# Fitting a nanobody to a DUF4333 protein

The surface this nanobody covers is formed mainly by two helices and a short stretch of strand. Leucines and a phenylalanine make a hydrophobic patch between the helices, bordered by polar and acidic side chains. It belongs to our target, a DUF4333 domain-containing protein from a Thermoleophilaceae bacterium.

Target sequence: MTDHKKLRASGMAAALALALGLAACGGEKTDVSKPVEELNTSLKATGVTLDCPKEVDGGAGTDFECTFKGPGGDQKTTLTIKKQGDDLTVDGKDQKQFQTALEKSLGE

Starting nanobody: DVQLVESGGGLVQPGGSLRLSCAASGRSISKYLMGWFRQAPGKEREFVVAILLDEIINDAVSLEGRFTISRDNAKNTVYLQINSLRPEDTAVYYCASVLFYLRGRPVTADSMDYWGQGTLVTVSS

Backbone model:
Amino acid sequence: MTDHKKLRASGMAAALALALGLAACGGEKTDVSKPVEELNTSLKATGVTLDCPKEVDGGAGTDFECTFKGPGGDQKTTLTIKKQGDDLTVDGKDQKQFQTALEKSLGE
Amino acid sequence: DVQLVESGGGLVQPGGSLRLSCAASGRSISKYLMGWFRQAPGKEREFVVAILLDEIINDAVSLEGRFTISRDNAKNTVYLQINSLRPEDTAVYYCASVLFYLRGRPVTADSMDYWGQGTLVTVSS
Repeated sequence: MTDHKKLRASGMAAALALALGLAACGGEKTDVSKPVEELNTSLKATGVTLDCPKEVDGGAGTDFECTFKGPGGDQKTTLTIKKQGDDLTVDGKDQKQFQTALEKSLGE
Repeated sequence: DVQLVESGGGLVQPGGSLRLSCAASGRSISKYLMGWFRQAPGKEREFVVAILLDEIINDAVSLEGRFTISRDNAKNTVYLQINSLRPEDTAVYYCASVLFYLRGRPVTADSMDYWGQGTLVTVSS
């Protein structure tokens, strides 16, 4: 329950994720920036980039939303965190949805 | 969607050659990985060779130098030149494609999103 982020209430109108004074045992956070960068290396030839959060609340098996950014416009897609031994990877949750979103973001 | 149609299969003598074509429609294939697979009777579909941009991705079969893939982006078509044909090359040959390919991973049938209907190559024994 307690969010360990040092989030000060500033004057900005932010989406509110209130932290109350208890630590949450299920509060695992995963830094997905490296596996996302690897996907973006593989996407480089397409001219599309995948924009994802840097941290995800959850571990292996957790889904999170990303956005393809390309000349055909933004397209949402869902990725899943996977663990293979000590390595974390991310994959499209649904291969067809991932491919379709990527194709739409490309445009024609 | 991408539609793929193979052609150029037929009956050929051992030591002969064939050129297979894969005509694509629906979208330009220029940014797709385009690959050839084959399936002999009673066997699983196996990867032969692929092309992504200017890179050719080979398997042990294609590394023998008998299989040459090429792409003509203006015609939206991929070709497979098969030389020195052998009876064990008898199979249905499939064209396949995928837009997202994670470099360094094996090319497998499960990683492809679009498939043609196949063209039969028969090498007489």

Every structure and every shift in binding described here is computed, not measured. Each candidate is made from the incumbent, the best design so far, and compared with it. Numbering runs sequentially along each chain, and residues belong to the binder unless marked as the target's.

## 1. F100N and R103K

Both positions lie in CDR3, the third binding loop. F100 rests against target L39, S42, L43 and F98, while R103 makes a backbone hydrogen bond to target S42.

The binder with these changes is expected to bind less avidly than the incumbent. It has no reliable pose, so its contacts are unknown. Small, polar asparagine probably suits the greasy patch poorly, though R103K may share the blame.

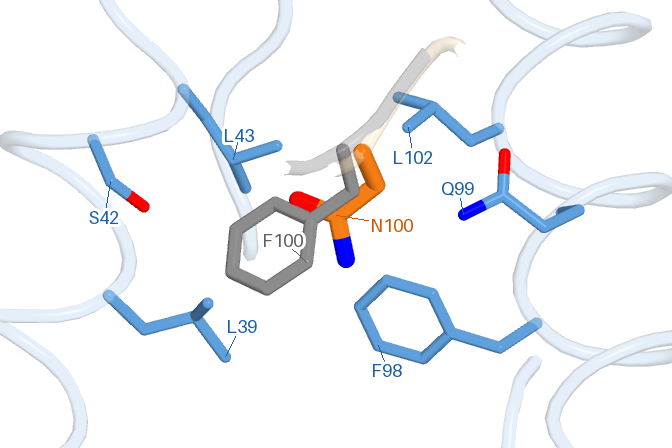
F100N beside target L39, S42, L43 and F98, with the old side chain gray, the new one orange and target residues blue. Here and below, any dashes link polar atoms that lie close in one sampled model; only those that persist from model to model count as bonds in the text.

## 2. F100L and Y114L

Leucine replaces two CDR3 aromatics: F100 on the hydrophobic patch, and Y114, which lies against target E103 and hydrogen-bonds to it.

When the pair is introduced, predicted binding declines, and the binder's placement is uncertain. Leucine is hydrophobic but offers neither a broad ring nor a hydroxyl, and either loss could matter.

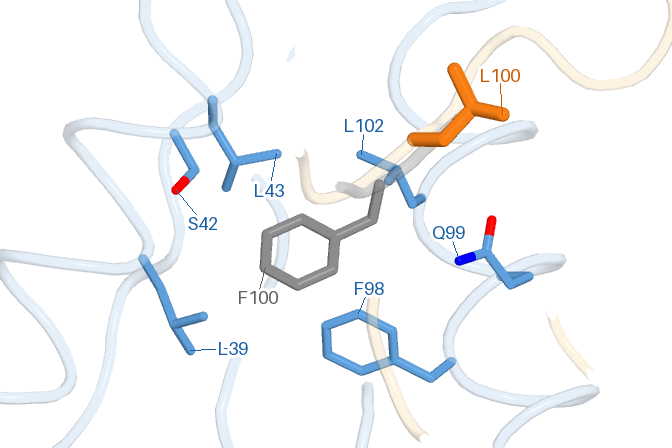
F100L among target L39, S42, L43 and F98.

## 3. R103T

Threonine replaces R103, the residue with a backbone hydrogen bond to target S42.

The modelled association is disfavored relative to the incumbent, and no dependable pose emerges. A backbone bond does not require arginine, so the contact alone cannot explain this. Perhaps branched threonine alters the loop's shape.

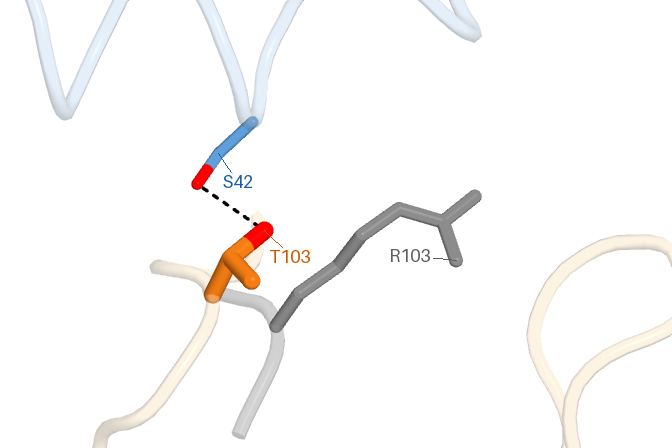
R103T next to target S42.

## 4. L99F

In CDR3, L99 nestles against target L102, E103 and L106 and makes a backbone hydrogen bond to target Q99.

The L99F variant is predicted to bind less tightly than the incumbent. Its contacts are unresolved, but a rigid ring may fit this stretch of helix poorly despite being hydrophobic.

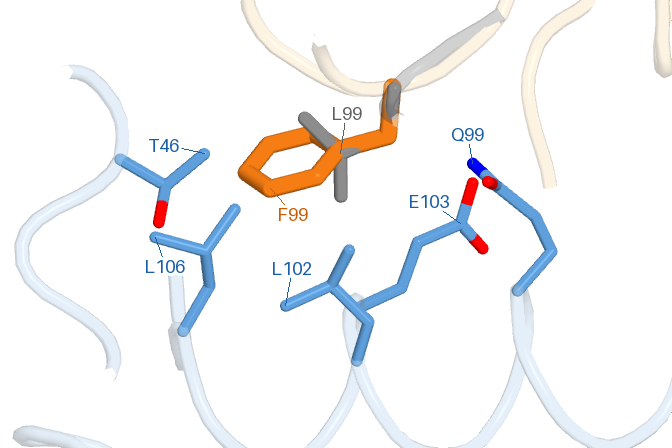
L99F overlaid on the earlier pose, near target Q99, L102, E103 and L106.

## 5. K31N and F100L

K31, in CDR1, touches target T46 and hydrogen-bonds to its backbone. It becomes asparagine, while F100 on the hydrophobic patch becomes leucine.

This binder should, by prediction, hold the target less avidly than the incumbent. Its position is unclear. Shorter reach at 31 and thinner packing at 100 are both plausible causes.

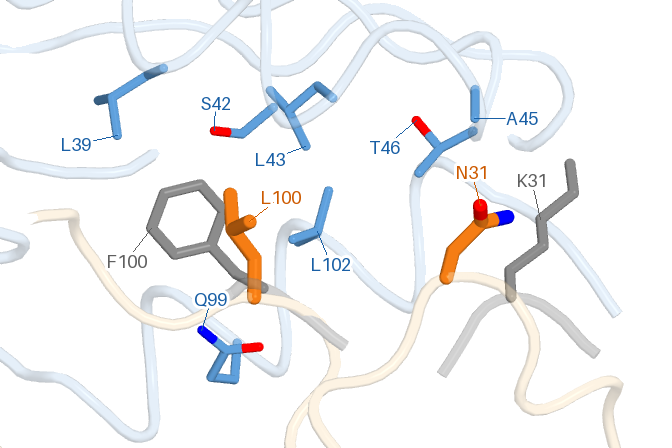
F100L and K31N with target L39, S42, L43, A45 and T46.

## 6. F100Y and Y114L

F100 gains a hydroxyl where it meets the hydrophobic patch, and Y114, a partner of target E103, becomes leucine.

With both in place, computed binding declines and no pose is convincing. Burying a hydroxyl may be costly, but removing the tyrosine at 114 could equally account for the result.

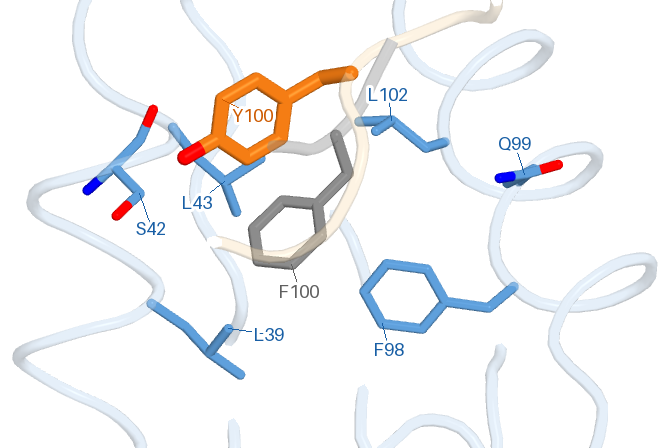
F100Y facing target L39, S42, L43 and F98.

## 7. Y32T and L99K

Y32, in CDR1, hydrogen-bonds to target E103, and L99 lies along target L102, E103 and L106. They become threonine and lysine.

The predicted association is less favorable than the incumbent's, with no trustworthy geometry. Threonine is probably too short to reach the glutamate, and lysine's own effect cannot be separated out.

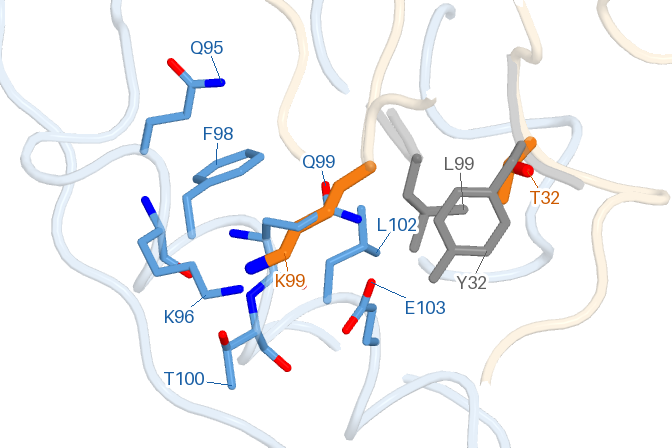
L99K and Y32T overlaid on the earlier pose, with target Q99, L102 and E103.

## 8. R27K and R103D

R27, in CDR1, forms a salt bridge with target E108 and a hydrogen bond to the backbone of target G107. It stays positive, while R103, beside target S42, turns negative.

This variant is expected to bind less tightly than the incumbent and cannot be placed with confidence. Extra negative charge may be unwelcome on an acidic target, or either arginine's shape may matter.

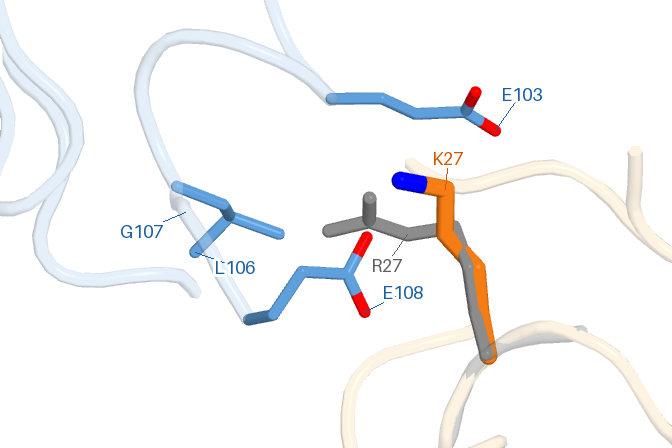
R27K overlaid on the earlier pose, near target E103, G107 and E108.

## 9. L99F and Y114H

Phenylalanine replaces L99 beside target L102 and L106, and histidine replaces Y114 against target E103.

The resulting binder is predicted to bind less avidly than the incumbent, and its pose is unsettled. L99F is already unfavorable alone, so this says little about histidine.

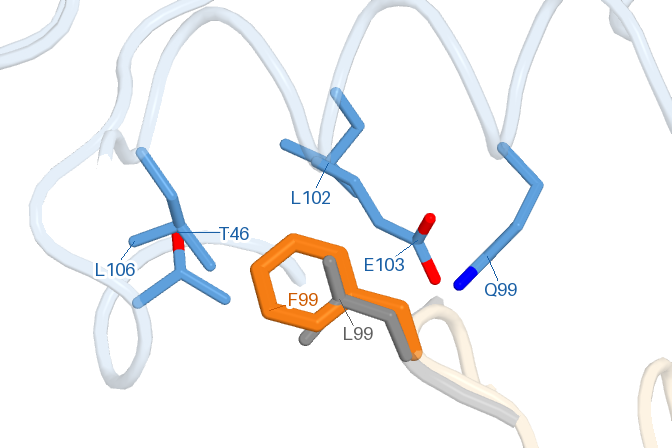
L99F superimposed on the earlier pose, with target L102, E103 and L106.

## 10. L53F

L53, in CDR2, leans on target A45. Phenylalanine puts a larger group there.

When L53F enters the incumbent, modelled binding declines. No clear pose shows why, though the ring may crowd a contact sized for leucine. The starting design remains the incumbent.

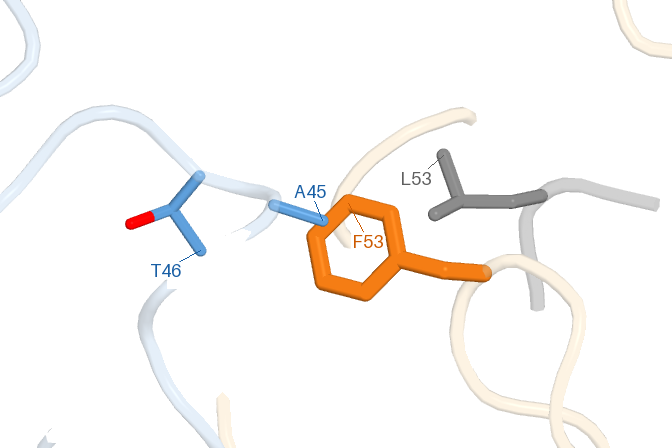
L53F beside target A45 and T46.

## 11. L102E and S111M

Both CDR3 residues are peripheral. L102 grazes target E38, L39 and S42, and S111 just reaches target Q95.

For this binder, the predicted association is favored over the incumbent's, and both changes carry forward. E102 only brushes target L39 and S42, M111 finds no consistent partner, and R27 loses its salt bridge to target E108. These contacts do not explain the gain, which might come indirectly from the loop's conformation.

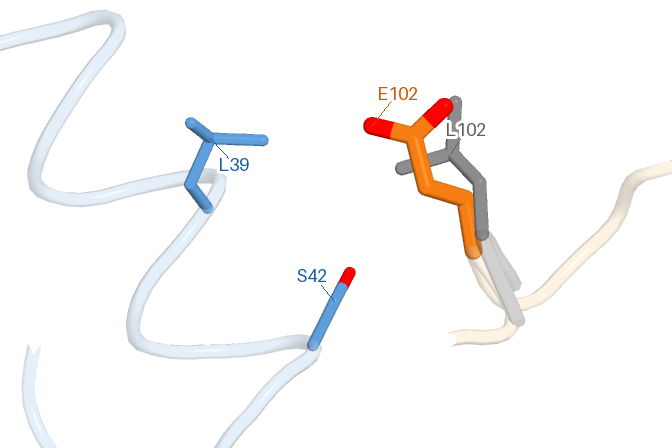
L102E near target L39 and S42, with the old binder overlaid on the new pose.

## 12. K31N and F100L

This pair returns on the new incumbent, where K31 touches target L106 as well as target T46, and F100 still covers the hydrophobic patch.

The variant is computed to bind less tightly than the incumbent, again without a reliable pose. The repeat suggests that at least one of the original side chains is useful in both backgrounds.

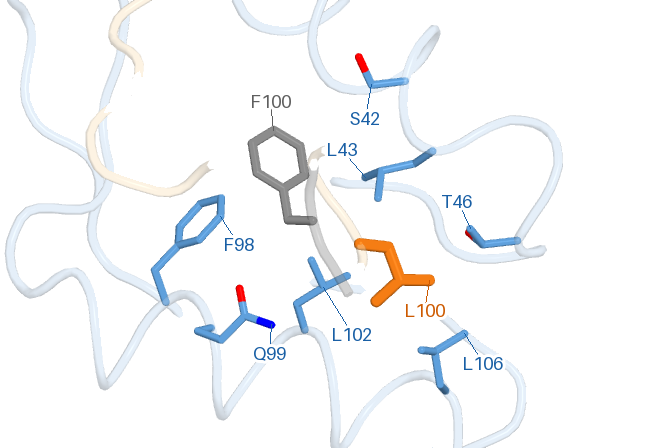
F100L amid target S42, L43, F98 and L102.

## 13. K31N and E102G

K31, hydrogen-bonded to the backbone of target T46, becomes asparagine. E102, which skims target L39 and S42, becomes glycine.

This binder is expected to bind far less avidly than the incumbent, and its contacts cannot be read. Glycine may loosen CDR3 close to F100, compounding any loss from shortening K31.

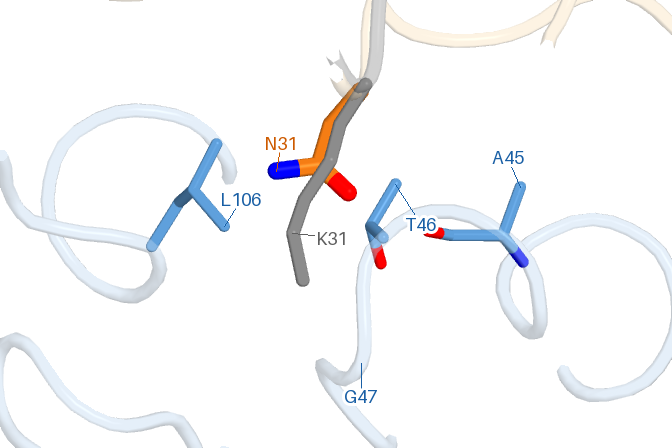
K31N overlaid on the earlier pose, with target A45, T46, G47 and L106.

## 14. R27S and D110E

R27 now hydrogen-bonds to the backbone of target E103 and G107. D110, in CDR3, has no lasting contact with the target.

When serine and glutamate take their places, predicted binding declines and the pose becomes doubtful. Serine's short reach is the likelier cause, although D110E is not tested alone.

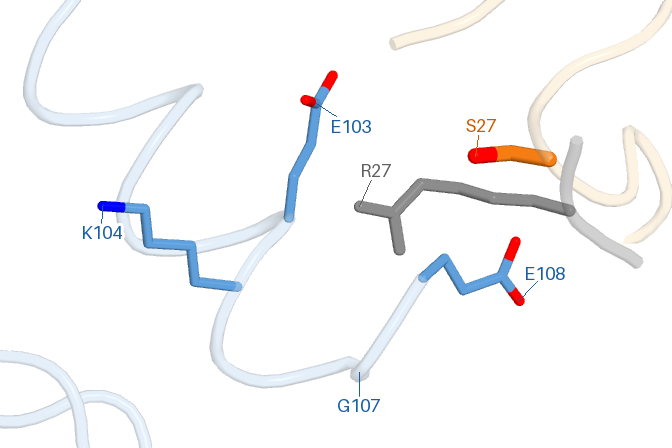
R27S near target E103, K104, G107 and E108.

## 15. Y32N and Y114N

Both tyrosines press against target E103 and hydrogen-bond to it. Each becomes asparagine.

The modelled association is strongly disfavored relative to the incumbent, with no credible placement. Asparagine can donate hydrogen bonds, but probably lacks the length and flat surface to hold the glutamate as the rings do.

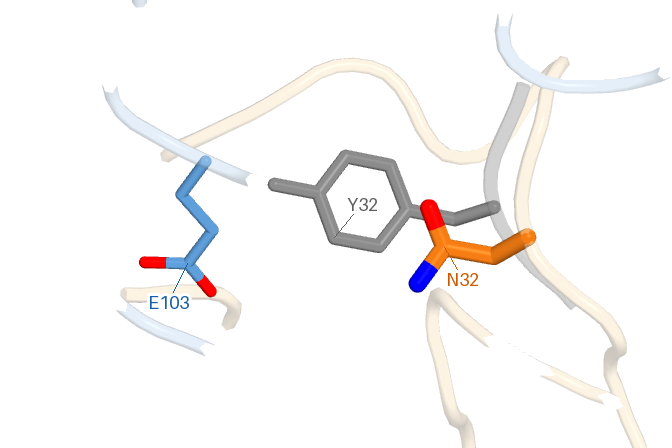
Y32N beside target E103.

## 16. R27N

Asparagine replaces R27, which reaches the backbone of target E103 and G107.

The R27N variant is predicted to bind less tightly than the incumbent. N27 hydrogen-bonds to target E103 and touches target E108, but the bond to target G107 is gone. Arginine's length and positive charge seem better suited to this acidic corner.

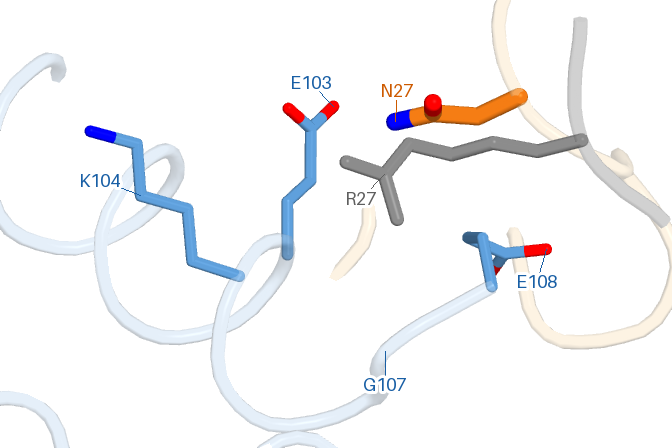
R27N with target E103, K104, G107 and E108.

## 17. D113M

D113, in CDR3, sits against target Q99. Methionine removes its charge and lengthens the side chain.

The binder with D113M is expected to bind far more avidly than the incumbent, and the change is kept. M113 spreads across target Q99, T100 and E103, while the binder's V98 gains contact with target Q99. The likely benefit is broader packing, together with removal of a negative charge near target E103.

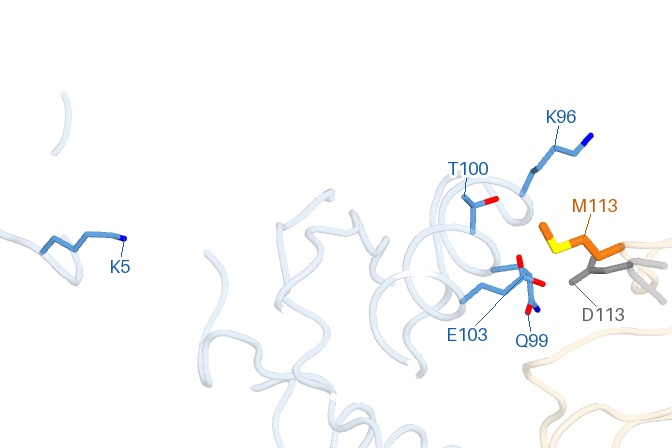
D113M alongside target K96, Q99, T100 and E103.

## 18. Y32A and Y101A

Y32 contacts and hydrogen-bonds to target E103, whereas Y101, in CDR3, only grazes target S42.

When both become alanine, computed binding declines. Neither alanine keeps a stable contact, K31 lets go of target T46, and R27 loses its bond to the backbone of target E103. One or both rings may therefore help position CDR1.

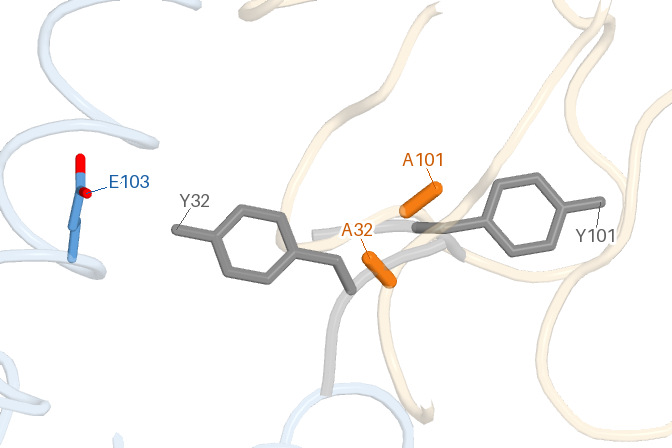
Y32A and Y101A with target E103.

## 19. S28T and L99R

S28, in CDR1, lightly touches target E108, and L99 rests on target L102, E103 and L106.

For the binder carrying both changes, the predicted association is favored over the incumbent's, and both are kept. T28 has no steady partner, while R99 retains leucine's packing and adds a salt bridge to target E108. The pose shifts: R27 trades its bond to the backbone of target E103 for a salt bridge with that residue, and K31 leaves target T46.

Arginine plausibly serves twice, as a hydrocarbon stem and a charged tip, though no candidate separates it from S28T.

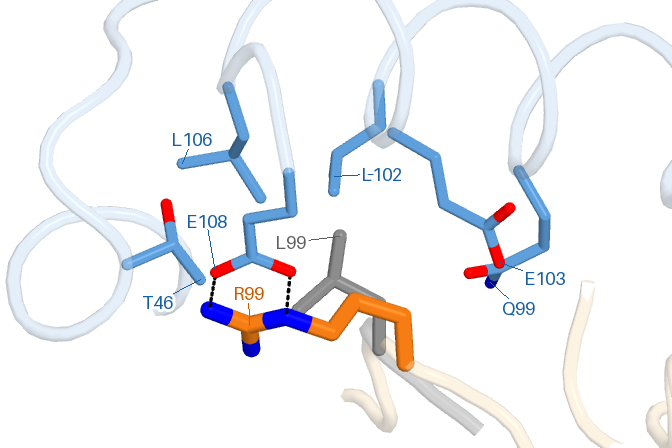
L99R among target L102, E103, L106 and E108.

## What this target wants

The best design is candidate 19, carrying S28T, L99R, L102E, S111M and D113M. It is predicted to bind far better than the start, with a confidently modelled interface.

Final sequence: DVQLVESGGGLVQPGGSLRLSCAASGRTISKYLMGWFRQAPGKEREFVVAILLDEIINDAVSLEGRFTISRDNAKNTVYLQINSLRPEDTAVYYCASVRFYERGRPVTADMMMYWGQGTLVTVSS

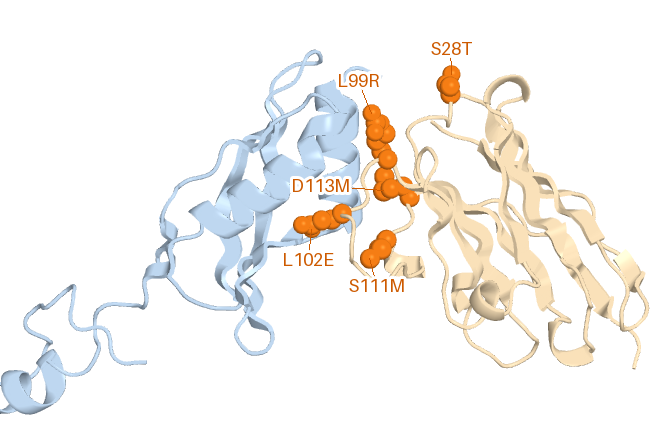
The final complex, with the target pale blue, the binder pale orange and side chains that differ from the start as orange spheres.

The predictions favor an interface carried by CDR3, with phenylalanine at 100 covering target L39, S42, L43, F98 and L102. Every candidate replacing it fares worse, though always with a second change. At 113 they favor methionine over aspartate, the clearest gain from a single change. In the final pose, M113 lies against target K96 and Q99.

Along the acidic border, they favor long hydrogen-bond donors and positive charges. R27 and Y114 engage target E103, R105 pairs with target D91, and R99 lies along the helix to reach target E108. Charge matching is not absolute, since E102 is retained despite sitting near target D91. Its companion M111 ends up with a backbone hydrogen bond to target Q95.

The predictions argue against phenylalanine at 53 or 99, asparagine at 27 and threonine at 103, each unfavorable alone. The steepest predicted losses come from pairs: replacing both Y32 and Y114 with asparagine, and combining K31N with glycine at 102.